Variants of a nanobody against a bacterial four helix bundle protein

The target is a bacterial four helix bundle protein: METQIKEKIDKHVLIKRTKDFAHRCVKLCKALPEDWLGRHVRSQLMRCATSVAANYRAACISQTKPSFISKLGIVVEEADEACYWIEFIADEQLLTEHQCSGILHEAKELTSIFAASQKTARSNNKK

The starting nanobody, numbered sequentially along its chain, is: EVQLVESGGRLVRTGGSLRLSCAASGSTSSIALMGWFRQAPGKEREVVAHISLSRDSTWHADFVKGRFTISRDNAKNTVYLQMNSLKPEDTAVYYCVAKRKRGRQDYWGQGTQVTVSS

All structures and effects described here are computed rather than measured, each effect resting on how a predicted interface is rated.

The first variant combines two binder mutations, Met34 to Val in CDR1 and Arg104 to Trp in CDR3, and its predicted affinity is higher. Val34 grazes target Trp36, whereas methionine had no stable contact. Arg104 lay against target Pro33, while the tryptophan just reaches Asp35. Binder Asp106 gains a salt bridge to target Arg39, and target Trp36 gains contact with binder Lys99 but loses Leu33, Val47 and a hydrogen bond to Asp106. Neither mutation can be credited alone, and both pass into the current lead.

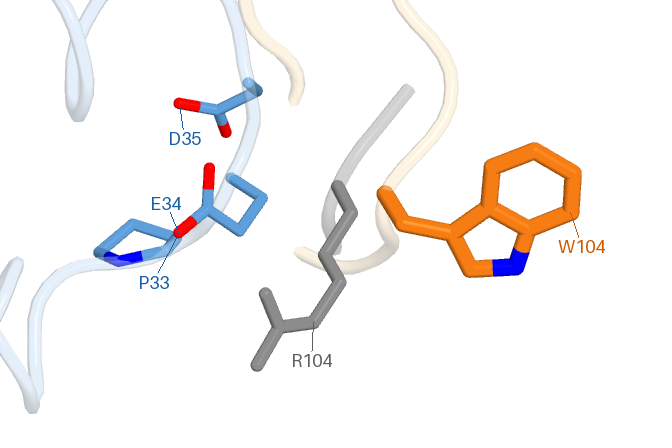
Binder Arg104 (gray) to Trp (orange), with target Pro33, Glu34 and Asp35 in blue. The close-ups each come from a single predicted structure, whose polar contacts are dashed; only those that persist from model to model count as bonds in the text.

Ser52 to Arg, in the binder's CDR2, is predicted to be very harmful. Serine hydrogen bonds to target Glu92, and with arginine the binder cannot be placed reliably. Although its charge complements glutamate, arginine is probably too long for the site.

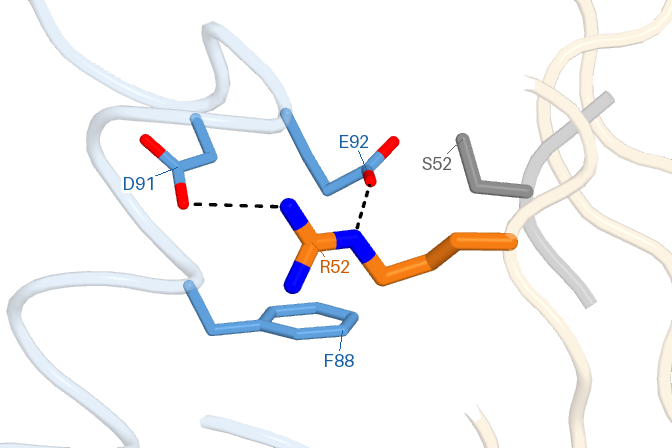
Ser52 to Arg, with target Phe88, Asp91 and Glu92.

Computed binding goes down sharply with Gly35 to Ile in CDR1. The glycine lies at the edge of target Trp36, and the variant yields no dependable complex. A branched side chain here may take up room that the indole needs.

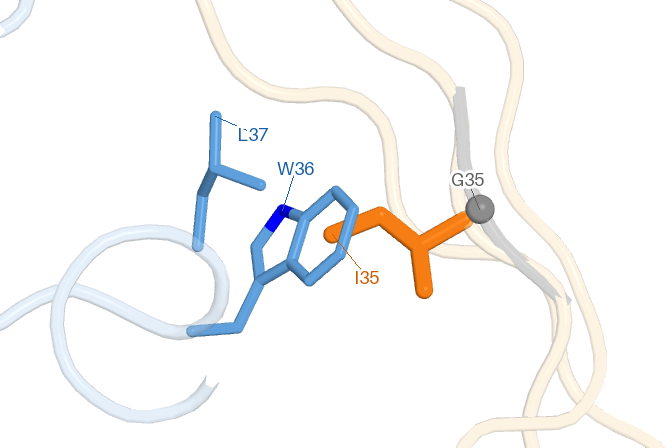
Gly35 to Ile, overlaid on the lead's pose, with target Trp36 and Leu37.

Predicted affinity is lower for binder Trp104 to Leu. Both side chains only brush target Asp35, but binder Lys99 loses its packing against target Trp36 and binder Asp106 its salt bridge to Arg39. These indirect losses may outweigh the return of binder Leu33 to Trp36. The current lead keeps tryptophan.

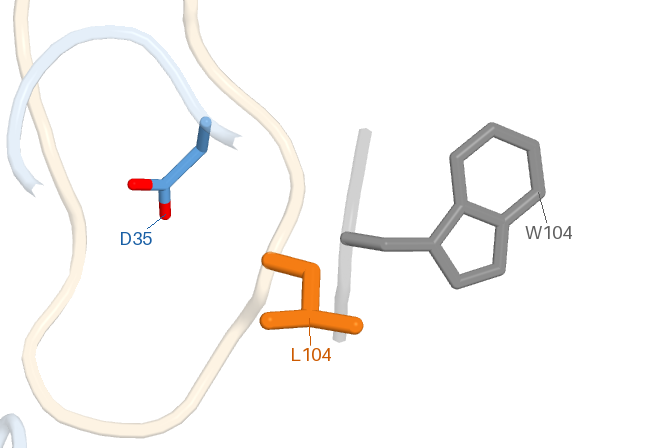
Trp104 to Leu, with target Asp35.

Together, Val97 to Tyr and Lys99 to Glu in CDR3 are predicted to be strongly deleterious. In the lead, both positions rest against target Trp36, and Lys99 pairs with target Asp35. The variant has no credible binding mode. Crowding by tyrosine and repulsion between glutamate and Asp35 are both plausible, but this pair does not separate them.

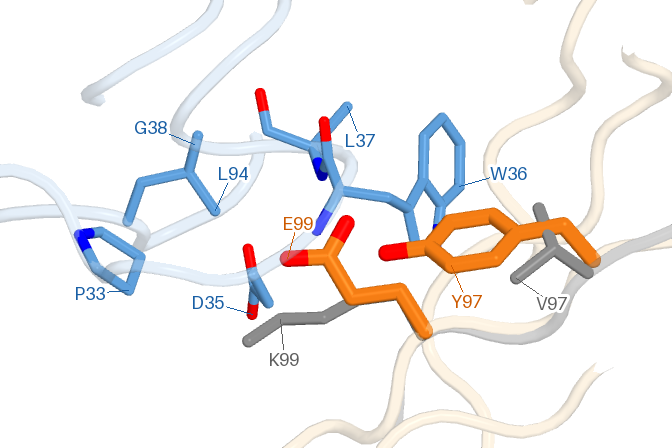
Val97 to Tyr and Lys99 to Glu, overlaid on the lead's pose, near target Asp35, Trp36 and Leu37.

Leu33 to His in CDR1 is predicted to be beneficial. Leucine lay against target Leu37 and Glu92. Histidine keeps the Leu37 contact, adds one with Trp36 and hydrogen bonds to Glu92, suggesting that a polar ring suits this border between hydrophobic and acidic surface. Binder Ser57 also gains a hydrogen bond to Glu92, and binder His50 now meets Leu37. His33 joins the current lead.

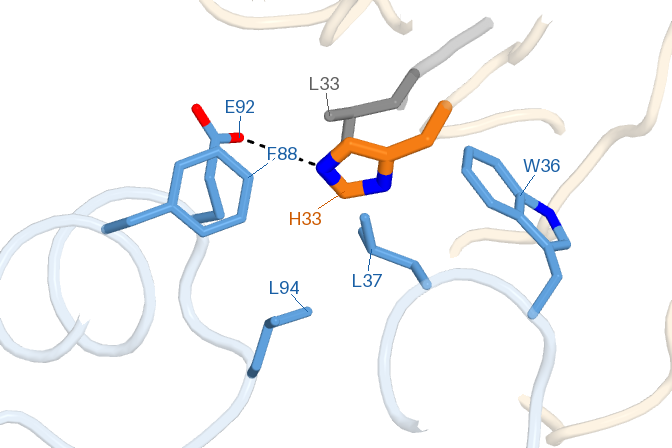
Leu33 to His, with target Trp36, Leu37, Phe88, Glu92 and Leu94.

With binder Trp104 to Asn, computed binding goes up, and the mutation is carried forward. In the His33 background, tryptophan covers target Leu32, Pro33 and Glu34, whereas asparagine only skims the Pro33 to Asp35 loop. Binder His50 gains packing against target His40. A small polar group may suit this acidic loop, but the contacts do not clearly explain why asparagine outranks tryptophan while leucine falls below it.

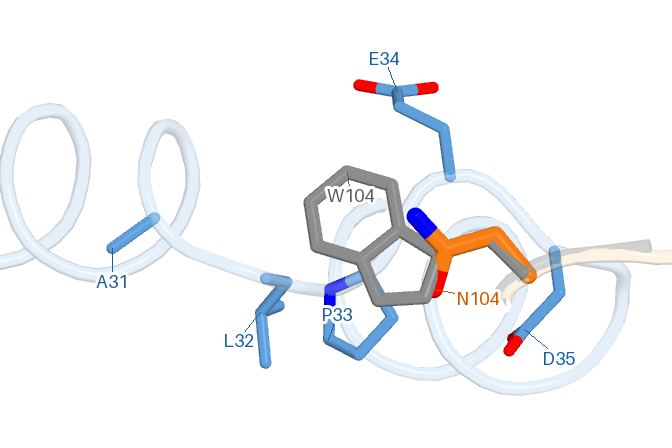
Trp104 to Asn, with target Ala31 through Asp35.

Pairing Arg55 to Tyr in CDR2 with Val97 to Met in CDR3 gives much lower predicted affinity. Arg55 had lain along target Asp91 and formed a salt bridge with Glu92, while Val97 abutted target Trp36. No trustworthy complex emerges for the variant, and the lost charge, the longer side chain at 97 or both could be responsible.

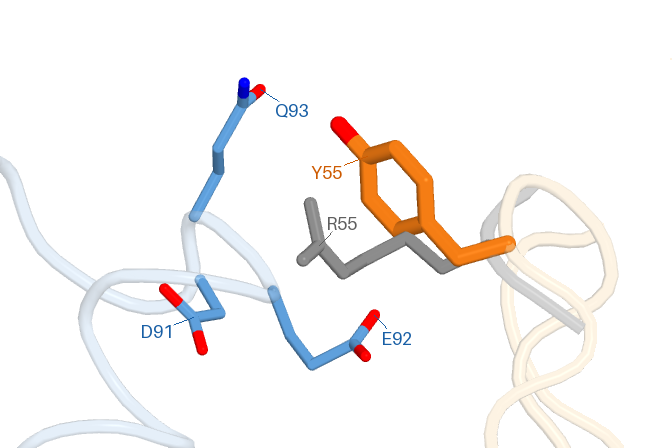
Arg55 to Tyr, overlaid on the lead's pose, with target Asp91, Glu92 and Gln93.

On its own, binder Val97 to Trp is predicted to be severely harmful. Valine fits against target Trp36, but with tryptophan the binder's placement becomes uncertain. The likely cause is limited space, which would also be consistent with the paired variants carrying tyrosine or methionine here.

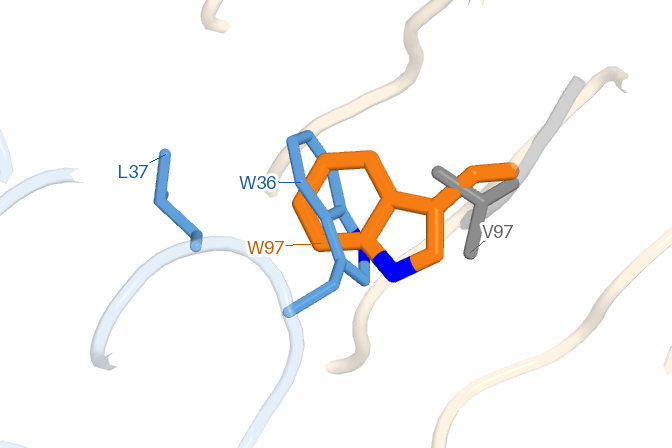
Val97 to Trp, overlaid on the lead's pose, with target Trp36 and Leu37.

Asp56 to Gly in CDR2 is predicted to be neutral. Neither residue engages the target consistently, so removing the side chain appears to cost little. Neighboring Arg55 adds packing against target Glu92, and the current lead is unchanged.

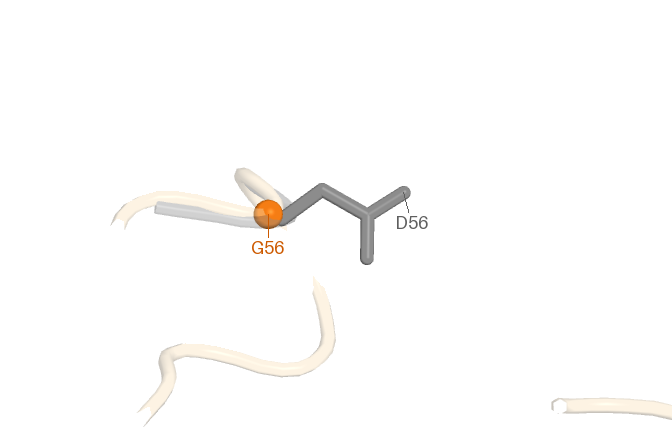
Asp56 to Gly, with no target residue near enough to show.

Asp106 to Ser in CDR3 is predicted to be harmless, though it is not retained. Like aspartate, serine sits against target Trp36 and hydrogen bonds to its backbone. It gives up the contact with target Asp35 and the salt bridge to Arg39, which suggests that these are dispensable in this lead.

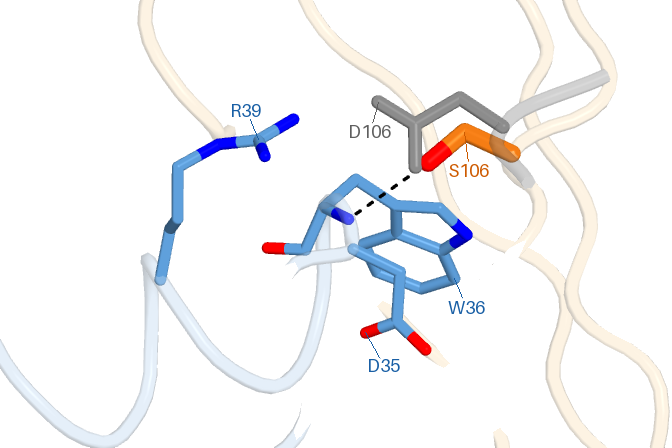
Asp106 to Ser, with target Asp35, Trp36 and Arg39.

At the same position, Asp106 to Phe sends computed binding steeply down, leaving no convincing arrangement of the two proteins. A phenyl ring cannot supply the hydrogen bond to the backbone of target Trp36, and it may also be too bulky. Given the serine result, the lost charge alone is an unlikely explanation.

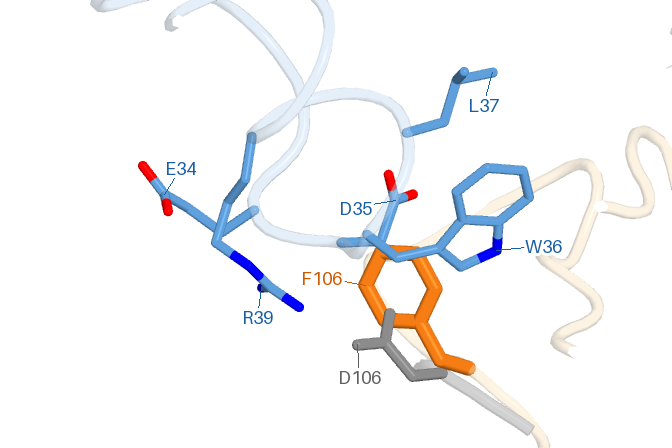
Asp106 to Phe, overlaid on the lead's pose, near target Asp35, Trp36 and Arg39.

Predicted affinity is far lower for Trp59 to Val in CDR2. The indole spans target His40, Tyr84 and Trp85, whereas valine contacts Phe88 instead. Binder His50 also loses its hydrogen bond and packing with His40. A short side chain apparently cannot cover this broad aromatic patch.

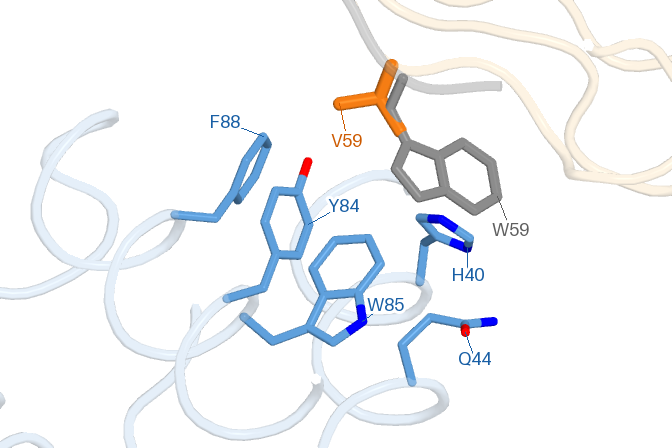
Trp59 to Val, with target His40, Gln44, Tyr84, Trp85 and Phe88.

Gly103 to Asp in CDR3 leaves computed binding about the same and is not adopted. Either residue makes only glancing contact with target Asp35, which may be why the like charge is tolerated. Elsewhere, binder Arg55 gains packing against target Glu92, and binder Trp59 loses it against Tyr84.

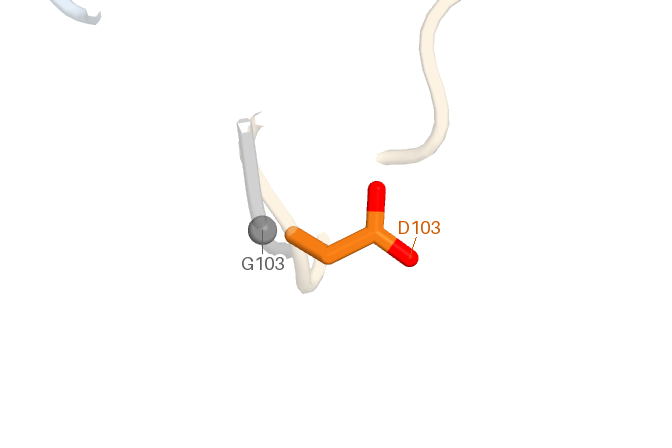
Gly103 to Asp, with no target residue near enough to show.

The binder combination of Arg55 to Tyr and Trp59 to Pro is predicted to be highly deleterious. Tyrosine lies against target Asp91 and Glu92 and hydrogen bonds to the Asp91 backbone, but forfeits the salt bridge. Proline retains only target Tyr84 from the aromatic patch. The hydrogen bonds from binder His50 to target His40 and from binder Ser57 to target Glu92 also disappear. The valine variant suggests that losing Trp59 could suffice, while the effect of Tyr55 remains unresolved.

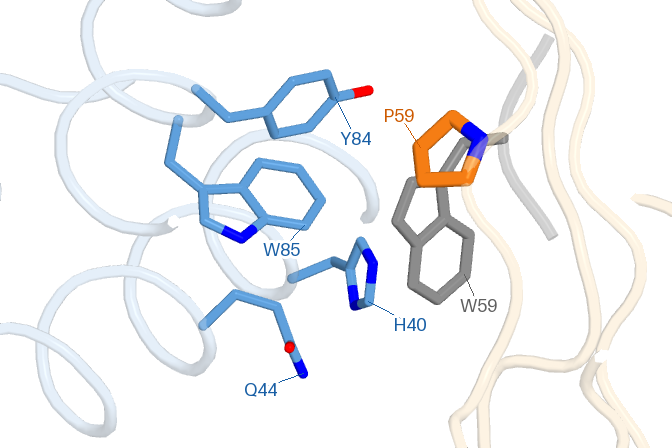
Trp59 to Pro, with target His40, Gln44, Tyr84 and Trp85.

Lys99 to Leu in CDR3 lowers predicted affinity. Leucine preserves the packing against target Asp35, Trp36 and Leu37 but cannot form the salt bridge to Asp35. This points to a role for the lysine's charge beyond that of its aliphatic stem.

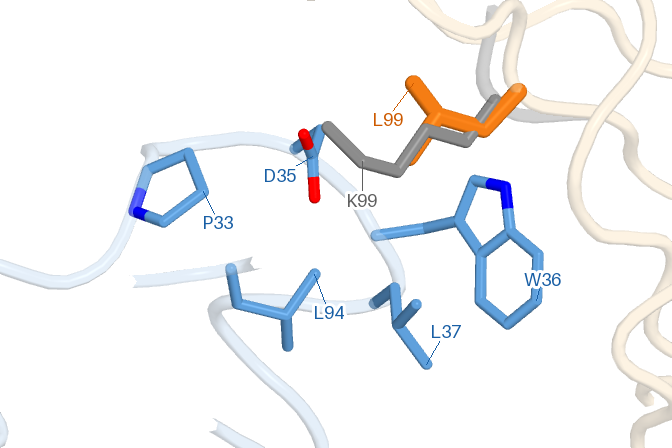
Lys99 to Leu, near target Asp35, Trp36 and Leu37.

For Ser57 to Thr in CDR2, the predicted effect is neutral. Either residue hydrogen bonds to target Glu92, and the added methyl group seems to be accommodated without benefit. Serine stays in the current lead.

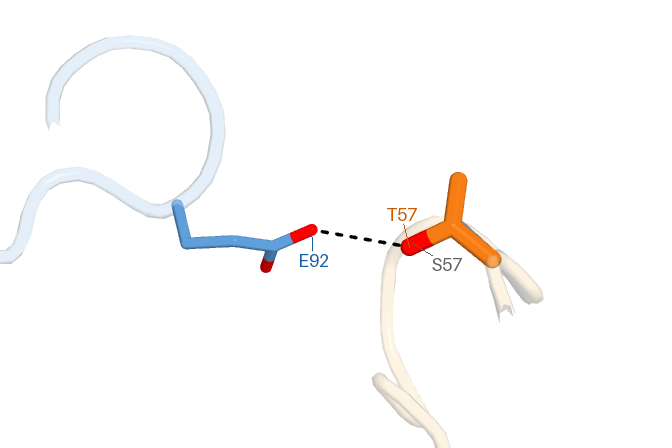
Ser57 to Thr, with target Glu92.

Binder Trp59 to Met brings computed binding far down. Methionine reaches target Trp85 but not His40 or Tyr84, and binder Ser57 loses its hydrogen bond to target Glu92. As with valine and proline, a nonpolar side chain seems insufficient without the indole's wide, flat surface.

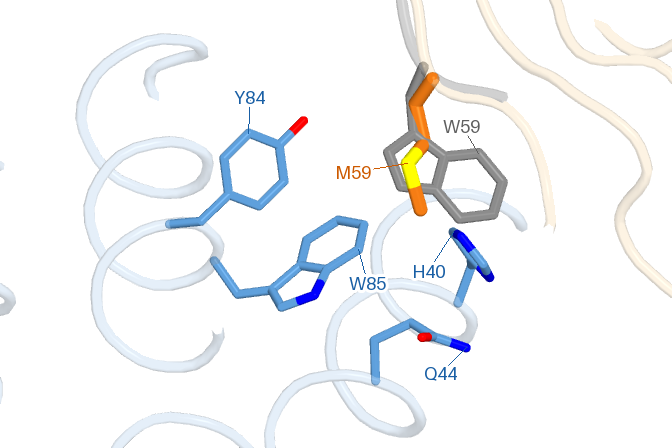
Trp59 to Met, with target His40, Gln44, Tyr84, Trp85 and Phe88.

The best design overall carries Leu33 to His, Met34 to Val and Arg104 to Asn. Its predicted affinity is far higher than that of the start, and its interface is modelled with moderate confidence. Its sequence is: EVQLVESGGRLVRTGGSLRLSCAASGSTSSIAHVGWFRQAPGKEREVVAHISLSRDSTWHADFVKGRFTISRDNAKNTVYLQMNSLKPEDTAVYYCVAKRKRGNQDYWGQGTQVTVSS

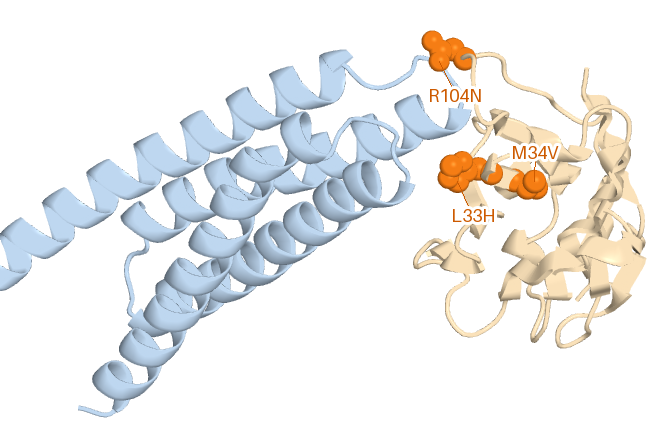
The final complex, with the target pale blue, the binder pale orange and side chains that differ from the start as orange spheres.

The predictions favor a binder that surrounds target Trp36 without crowding it, using Phe37, Gly35, a compact Val97 and a small hydrogen bonding residue, Asp or Ser, at 106. They favor Trp59 across target His40, Tyr84 and Trp85, with binder His50 hydrogen bonded to His40. The target's acidic residues are best met by polar or positive partners: Lys99 for Asp35, and His33, Ser52, Arg55 and Ser or Thr at 57 for Glu92. At the binder's periphery, Asn is preferred at 104, and positions 56 and 103 tolerate the mutations tried. The predictions argue against bulky side chains at binder positions 35, 52, 97 and 106, against removing the positive charge at 99, and against replacing Trp59 with a smaller aliphatic residue.